The target, a toxin from Acetobacteraceae: MKQLVFSPAAKNDLLNIWDYGADNFGEDAADRYHDEIMDIMERVAAGVYQGRDASHIRAGYLKYNLRREVAFYRESDDRIEVIRILGGAMDHARHL

The starting binder, a nanobody: EVQLVESGGGLVQAGGSLRLSCVASGIISRLRYMAWYRQPPGNERDWVATILIRYLEYADSVKGRFTVSRDNAKNTLYLQMNSLEPEDTATYYCWDEKRNIWGQGTLVTVSS

The two are predicted to dock like this:
């Protein structure tokens, strides 16, 4: 099982996603979505889920679609590093 | 305006336990992106642990011995410290990372 790591920007993305959910749907709903995102990324780190190639956006990157966002990450022998978690409608190349 | 106040420090024997508290006061009470740091005497501040919403990270030196928790009703972040060693002697700070606000610190002294 690879170590799951979040960049500083990805941590801020997670917080912003949580704040949006809490403001619009309540803290319980925001907590549940946060737990869902973390479960998905832990499954990616365990090799249970596999992302798709995102090299056309940034060389060496992978992506995994979430409910409303896309997680962009790099994979090495021992870890999965989440770089950003961006809204699905954003111009991802401009924000990576 | 947000203030962070640490408490619960003191003198403890090696192998003992201590629980630190960090109480937030003021407008912001979510405590969703917080960290514990410590400053050993004569050294720089070292990262101890982070809580991001419900995701927890720990420095390797404290894994398995320290546990972070949060009580949202009390606007309080906790650091449970078990199996304390003399090397854990430091002033412990909580930090609101998003706002870059530090508490004043609480001194922990672990004697042999």
């Amino acid at each position: 099982m690879k170590q799951l790591v979040f960049s500083p920007a990805a941590k801020n993305d997670l917080l912003n996603i949580w704040d949006y959910g809490a403001d619009n749907f309540g803290e319980d709903a925001a907590d549940r979505y946060h737990d869902e995102i973390m479960d998905i990324m832990e499954r990616v780190a365990a090799g249970v889920y596999q992302g798709r190639d995102a090299s056309h956006i940034r060389a060496g990157y992978l992506k995994y679609n979430l409910r409303r966002e896309v997680a962009f990450y790099r994979e090495s022998d021992d870890r999965i590093e989440v770089i950003r978690i961006l809204g699905g409608a954003m111009d991802h190349a401009r924000h990576l | 305006e947000v203030q962070l106040v640490e408490s619960g420090g003191g003198l403890v024997q090696a192998g003992g336990s201590l629980r630190l508290s960090c109480v937030a006061s003021g407008i912001i009470s979510r405590l969703r992106y917080m960290a514990w740091y410590r400053q050993p005497p004569g050294n720089e501040r070292d990262w101890v642990a982070t809580i991001l919403i419900r995701y927890l990270e720990y420095a390797d030196s404290v894994k398995g011995r320290f546990t972070v928790s949060r009580d949202n009703a009390k606007n309080t972040l906790y650091l449970q410290m078990n199996s304390l060693e003399p090397e854990d002697t430091a002033t412990y700070y909580c930090w609101d990372e998003k706002r870059n606000i530090w508490g004043q610190g609480t001194l922990v002294t672990v004697s042999s």

The site lies on the target's helices, where a hydrophobic patch around Leu15 and Trp18 is bordered by Lys11, His34 and the acidic Asp19, Asp23, Glu27, Asp31 and Asp35. All structures and effects described here are computed predictions, untested by experiment. Numbering runs sequentially along each chain, without an antibody scheme. Each mutant is made from the working design, the best so far, and compared with it.

Problem: Does R30M/I53V/R54L/Y55F tend to improve or spoil binding?

Solution: It is predicted to spoil it badly. In the starting binder, Arg30 in CDR1 forms salt bridges with target Asp19 and Asp23, as Arg54 in CDR2 does with target Asp31 and Asp35. The mutant cannot be placed reliably on the target. Removing both positive charges is a plausible cause, though the swaps at 53 and 55 may contribute.

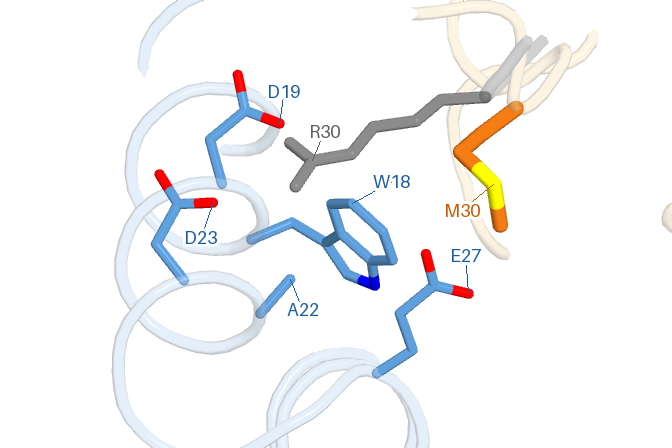
R30M laid onto the earlier pose, with the old side chain gray, the new one orange and target Trp18, Asp19 and Asp23 blue. Here and below, any dashes link polar atoms that lie close in one sampled model; a bond that most other predictions lack is treated as absent in the text.

Problem: What is the expected affinity change for Y33N?

Solution: A decrease. Binder Tyr33, in CDR1, rests against target Lys11 and Leu15, whereas asparagine only grazes the lysine. A small polar side chain probably covers this surface poorly. The salt bridges from binder Arg32 to target Glu27 and from binder Lys98 to target Asp19 also disappear.

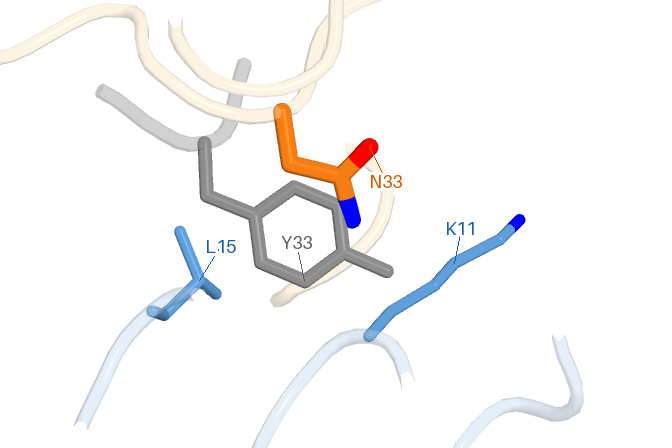
Y33N beside target Lys11 and Leu15.

Problem: Which direction does affinity move with R30P/L52Q/E57A/K98R?

Solution: Downward, in the prediction. The binder docks differently, with Pro30 against target Lys11, Leu14 and Leu15, and its Arg98 paired with target Asp31 and Asp35. Binder positions 52 and 57, which both met target Lys11, now make no lasting contact. With so much rearranged, no single swap can be blamed.

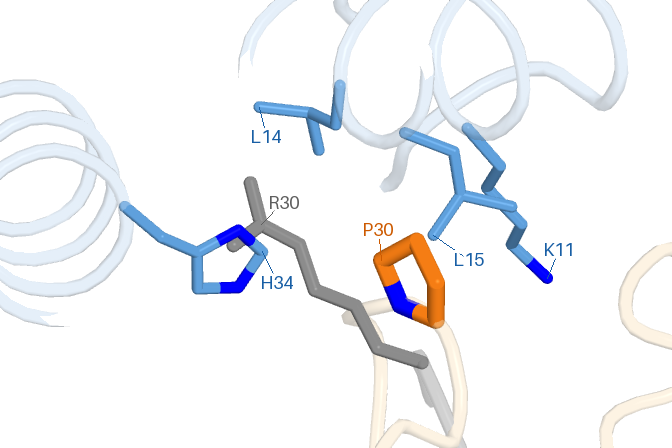
R30P, with the old binder laid onto the new pose, near target Lys11, Leu14 and Leu15.

Problem: Compare Y33F/Y55D/E57Y/K98R with the working design: which binds more tightly?

Solution: The mutant, by a wide predicted margin, and it becomes the working design. In CDR3, Arg98 keeps the lysine's contacts with target Leu15 and Asp19 and adds a hydrogen bond to target Asn16, as its broad guanidinium group allows. Binder Phe33 packs as the tyrosine did.

In CDR2, position 55 trades packing against target Phe6 and Met38 for a hydrogen bond to target His34, although its new negative charge lies near target Asp35. Binder position 57 gives up its salt bridge to target Lys11, while binder Arg32 gains one to target Asp31. The credit belongs to the four swaps together.

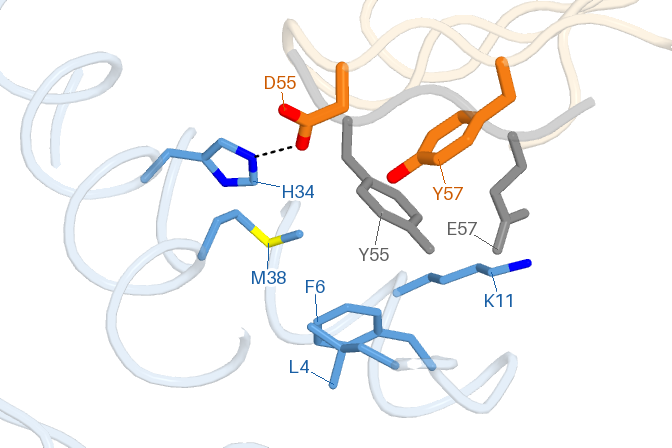
Y55D/E57Y with target Phe6, Lys11, His34 and Met38.

Problem: Does L52T cost us anything in binding?

Solution: Yes, predicted binding falls sharply. Binder Leu52, in CDR2, lies against target Lys11 and Leu15, and with threonine no dependable complex emerges. The shorter, more polar side chain may fail to replace that packing or to support the loop.

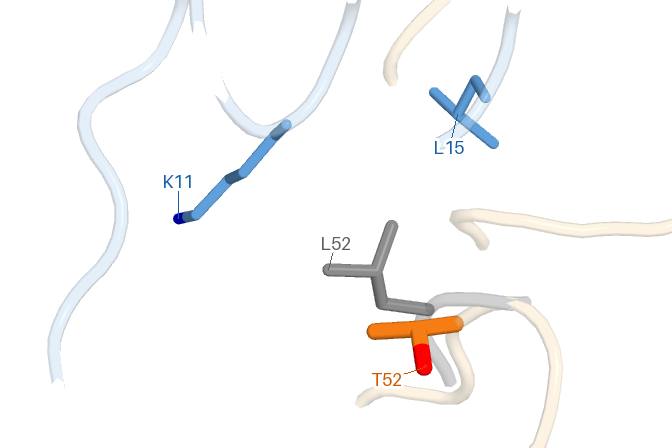
L52T laid onto the earlier pose, beside target Lys11 and Leu15.

Problem: Would you expect F33L to improve or spoil binding?

Solution: It improves predicted binding and is carried forward. Like the phenylalanine, binder Leu33 touches target Lys11 and Leu15. Elsewhere, binder Glu97 gains a salt bridge to target Lys11 and binder Arg98 a hydrogen bond to target Asn12, though CDR2 loses some packing. A smaller side chain that remains hydrophobic may let CDR3 settle closer.

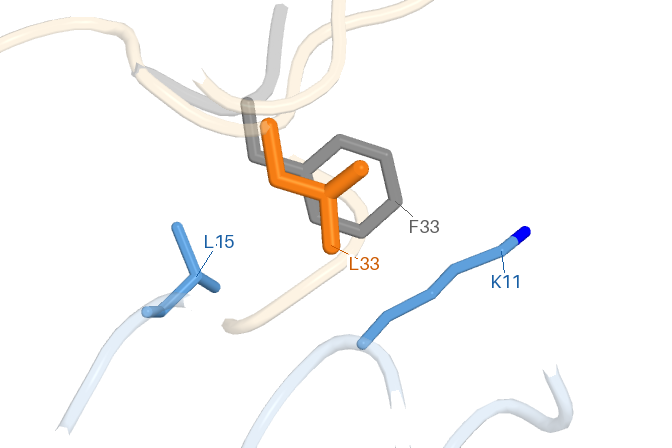
F33L beside target Lys11 and Leu15.

Problem: What affinity change is expected for L33Y/I53V/R54K/R98L?

Solution: A large decrease. Binder Leu98 cannot make the arginine's polar links to target Asn12, Asn16 and Asp19. Binder Lys54 keeps the salt bridge to target Asp35 but not to Asp31, and binder Val53 no longer reaches target Leu15. Binder Tyr33 hydrogen-bonds to target Lys11, but that lysine loses its pairing with binder Glu97. These losses probably add up.

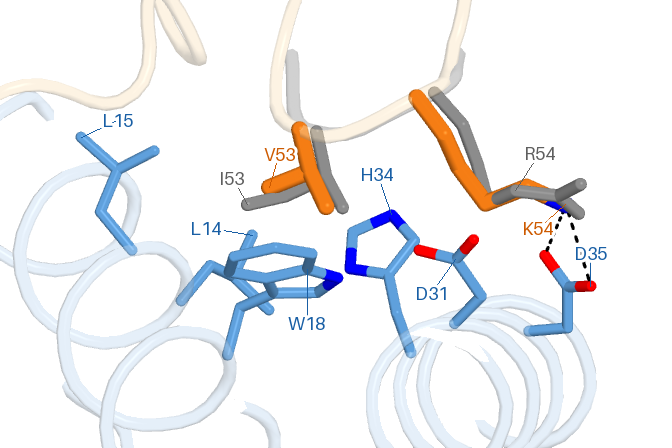
I53V/R54K with target Leu15, Trp18, Asp31 and Asp35.

Problem: Which way does affinity move with L52F/I53F/R54N/R98L?

Solution: Steeply downward, as modelled. Both phenylalanines find packing, Phe52 against target Lys11 and Met38, and Phe53 extending to target Leu14. But replacing binder Arg54 and Arg98 removes their salt bridges to target Asp31, Asp35 and Asp19. Extra hydrophobic contact apparently does not compensate.

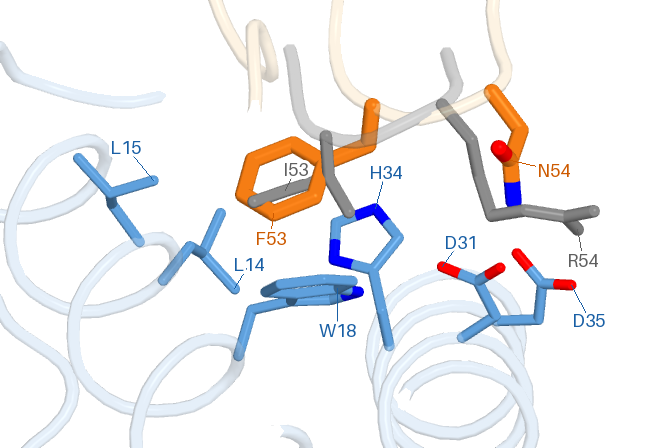
I53F/R54N with target Leu14, Trp18, Asp31 and Asp35.

Problem: Now that the binder carries Leu33, which binds more tightly, an L52T mutant or the working design?

Solution: The working design is predicted to, by far. Again the mutant has no trustworthy placement. Binder Leu52 now only brushes target Lys11, Leu14 and His34, so direct contacts do not explain the size of the loss.

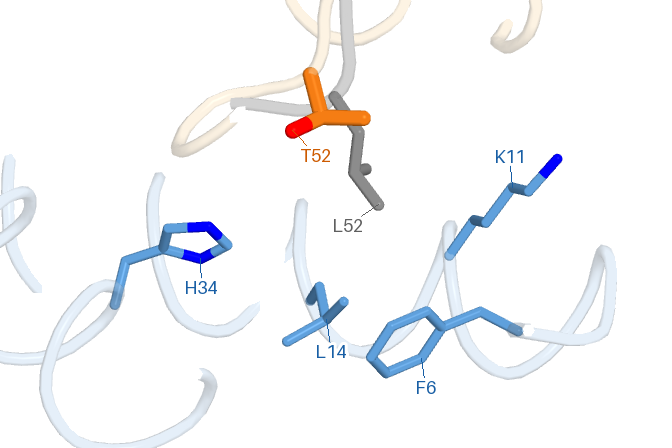
L52T laid onto the earlier pose, near target Lys11, Leu14 and His34.

Problem: Is there any binding cost to R30W/R32I/L33W/D55T?

Solution: Yes, a heavy predicted one. Binder Trp30 and Ile32 still lie against target Trp18, but the arginines' salt bridges to target Asp19, Asp23 and Glu27 are gone. Binder Trp33 misses target Lys11, and binder Thr55 lacks the hydrogen bond to target His34. New hydrogen bonds to target Asp23 and Glu27 seem inadequate replacements.

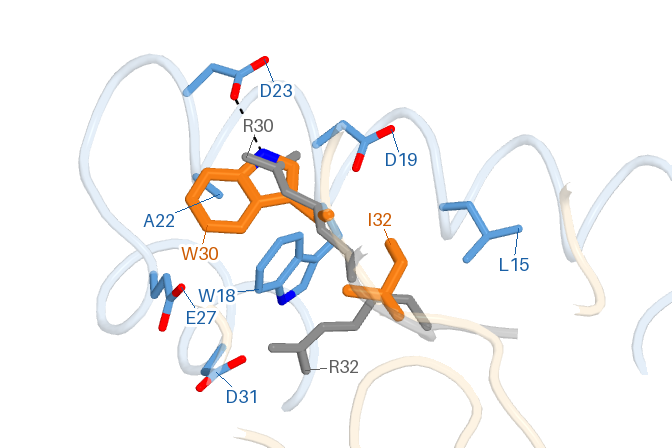
R30W/R32I with target Trp18, Asp19, Asp23 and Glu27.

Problem: Does I53L tend to improve or spoil binding?

Solution: It tends to spoil it, by the prediction. Either side chain at this CDR2 position meets target Leu15, Trp18 and His34, yet in the mutant, binder Arg98 loses its salt bridge to target Asp19. Moving the side chain's branch point may shift how the binder sits, with consequences in another loop.

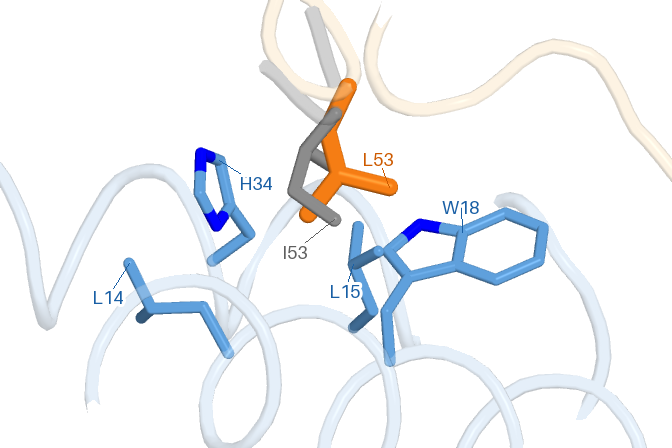
I53L among target Leu14, Leu15, Trp18 and His34.

Problem: What is the expected affinity change for L52N?

Solution: A large decrease. The leucine's light contacts give way to a complex too uncertain to interpret. Since asparagine and threonine fare alike, binder Leu52 may supply hydrophobic bulk that holds CDR2 in shape, although the contacts cannot establish this.

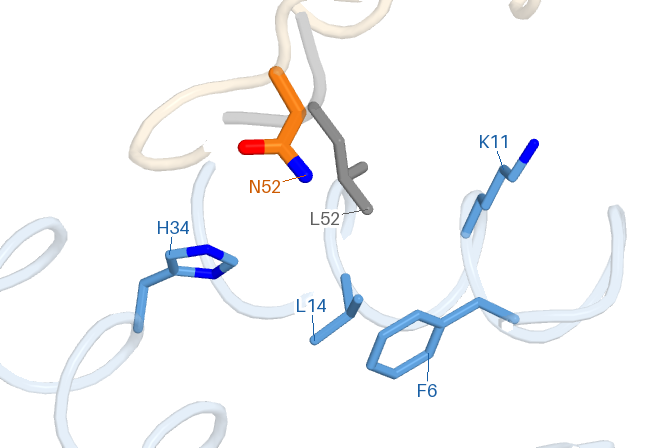
L52N laid onto the earlier pose, near target Lys11, Leu14 and His34.

Problem: In which direction does R32E move affinity?

Solution: Computed affinity moves downward. Binder Arg32, in CDR1, leans on target Trp18 and pairs with target Glu27. Glutamate does neither and touches target Leu15 instead, while binder Arg30 loses its salt bridge to target Asp23. A negative charge is probably unwelcome at this acidic edge.

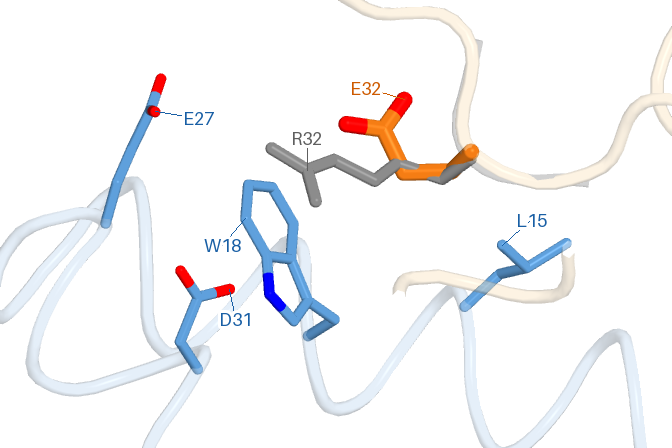
R32E with target Leu15, Trp18, Glu27 and Asp31.

Problem: Compare R30P/R32L/I53L/D55I with the working design: which holds the target more tightly?

Solution: The working design, with a large predicted lead. Binder Leu53 and Ile55 broaden the hydrophobic contact, reaching target Leu14 and Phe6 respectively. However, the CDR1 salt bridges vanish, as does the one from binder Glu97 to target Lys11. This again suggests that packing is a poor trade for charge pairing here, though I53L is also unfavorable alone.

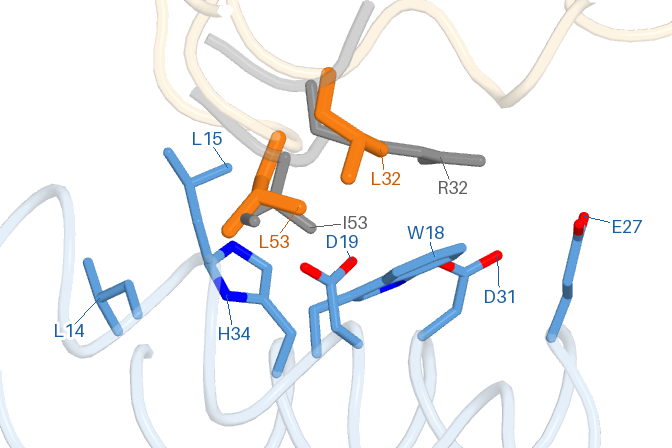
R32L/I53L with target Leu14, Leu15, Trp18 and Glu27.

Problem: Does R30K/R32Q/I53L/R54S cost us any binding?

Solution: Yes, a great deal of modelled binding is lost. Binder Lys30, though still positive, forms neither of the arginine's salt bridges and only skims target Trp18. Binder Gln32 loses the pairing with target Glu27, and binder Ser54 offers just a hydrogen bond to target Asp35. Arginine's reach and shape may matter alongside its charge, but the effects are entangled.

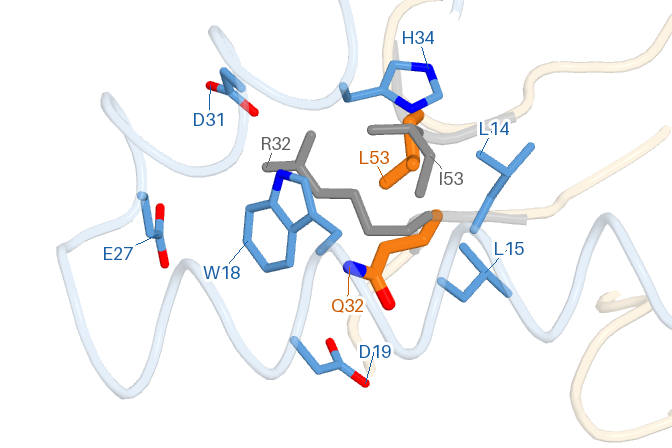
R32Q/I53L with target Leu15, Trp18, Glu27 and His34.

Problem: Would R32Y improve or spoil binding?

Solution: It seems to do neither in the prediction, so the working design stays. Binder Tyr32 keeps the contact with target Trp18 without a salt bridge to target Glu27, and binder Arg98 loses its hydrogen bond to target Asn12. Both links therefore look dispensable. The contrast with glutamate suggests that covering the tryptophan and avoiding negative charge matter more at position 32.

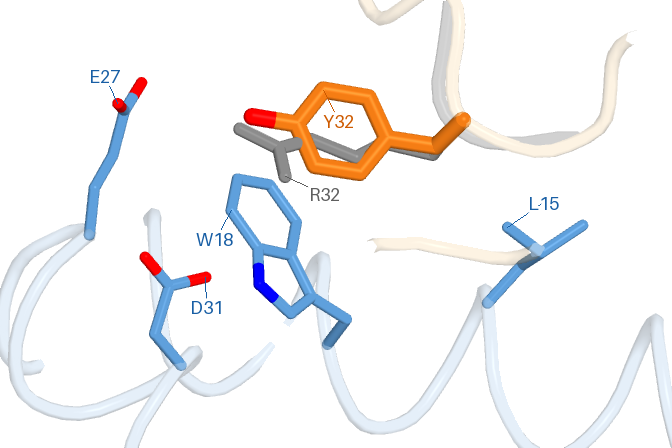
R32Y with target Leu15, Trp18, Glu27 and Asp31.

The best design overall carries Y33L/Y55D/E57Y/K98R and is predicted to bind far better than the start, with a confidently modelled interface.

Its sequence: EVQLVESGGGLVQAGGSLRLSCVASGIISRLRLMAWYRQPPGNERDWVATILIRDLYYADSVKGRFTVSRDNAKNTLYLQMNSLEPEDTATYYCWDERRNIWGQGTLVTVSS

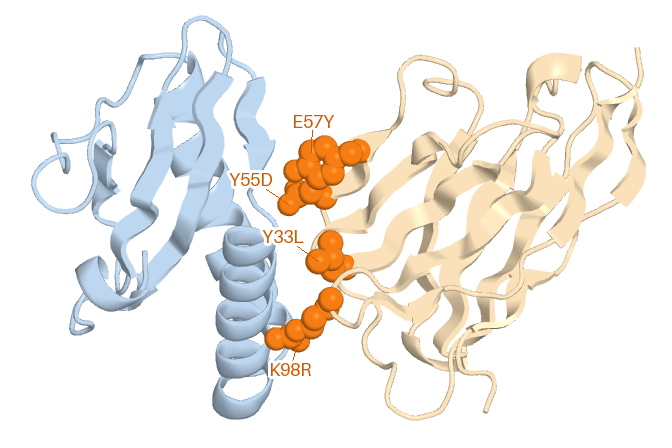
The whole final complex, with the target pale blue, the binder pale orange and the side chains that differ from the start as orange spheres.

For this target, the predictions favor a binder that covers the hydrophobic patch with compact side chains and meets the surrounding acids with arginines. At the center, binder Leu33 suits target Lys11 and Leu15, and binder Ile53 suits target Leu15, Trp18 and His34. Binder Leu52 is worth keeping despite its light contact.

Around them, binder Arg30 pairs with target Asp19 and Asp23, binder Arg54 with target Asp31 and Asp35, and binder Arg98 with target Asp19, although none of these three is examined alone. Binder Glu97 and Asp55 supply polar partners for target Lys11 and His34, and binder position 32 accepts arginine or tyrosine against target Trp18.

The predictions argue against small polar residues at binder positions 33 and 52, glutamate at 32, leucine at 53, and giving up several salt bridges for more hydrophobic contact.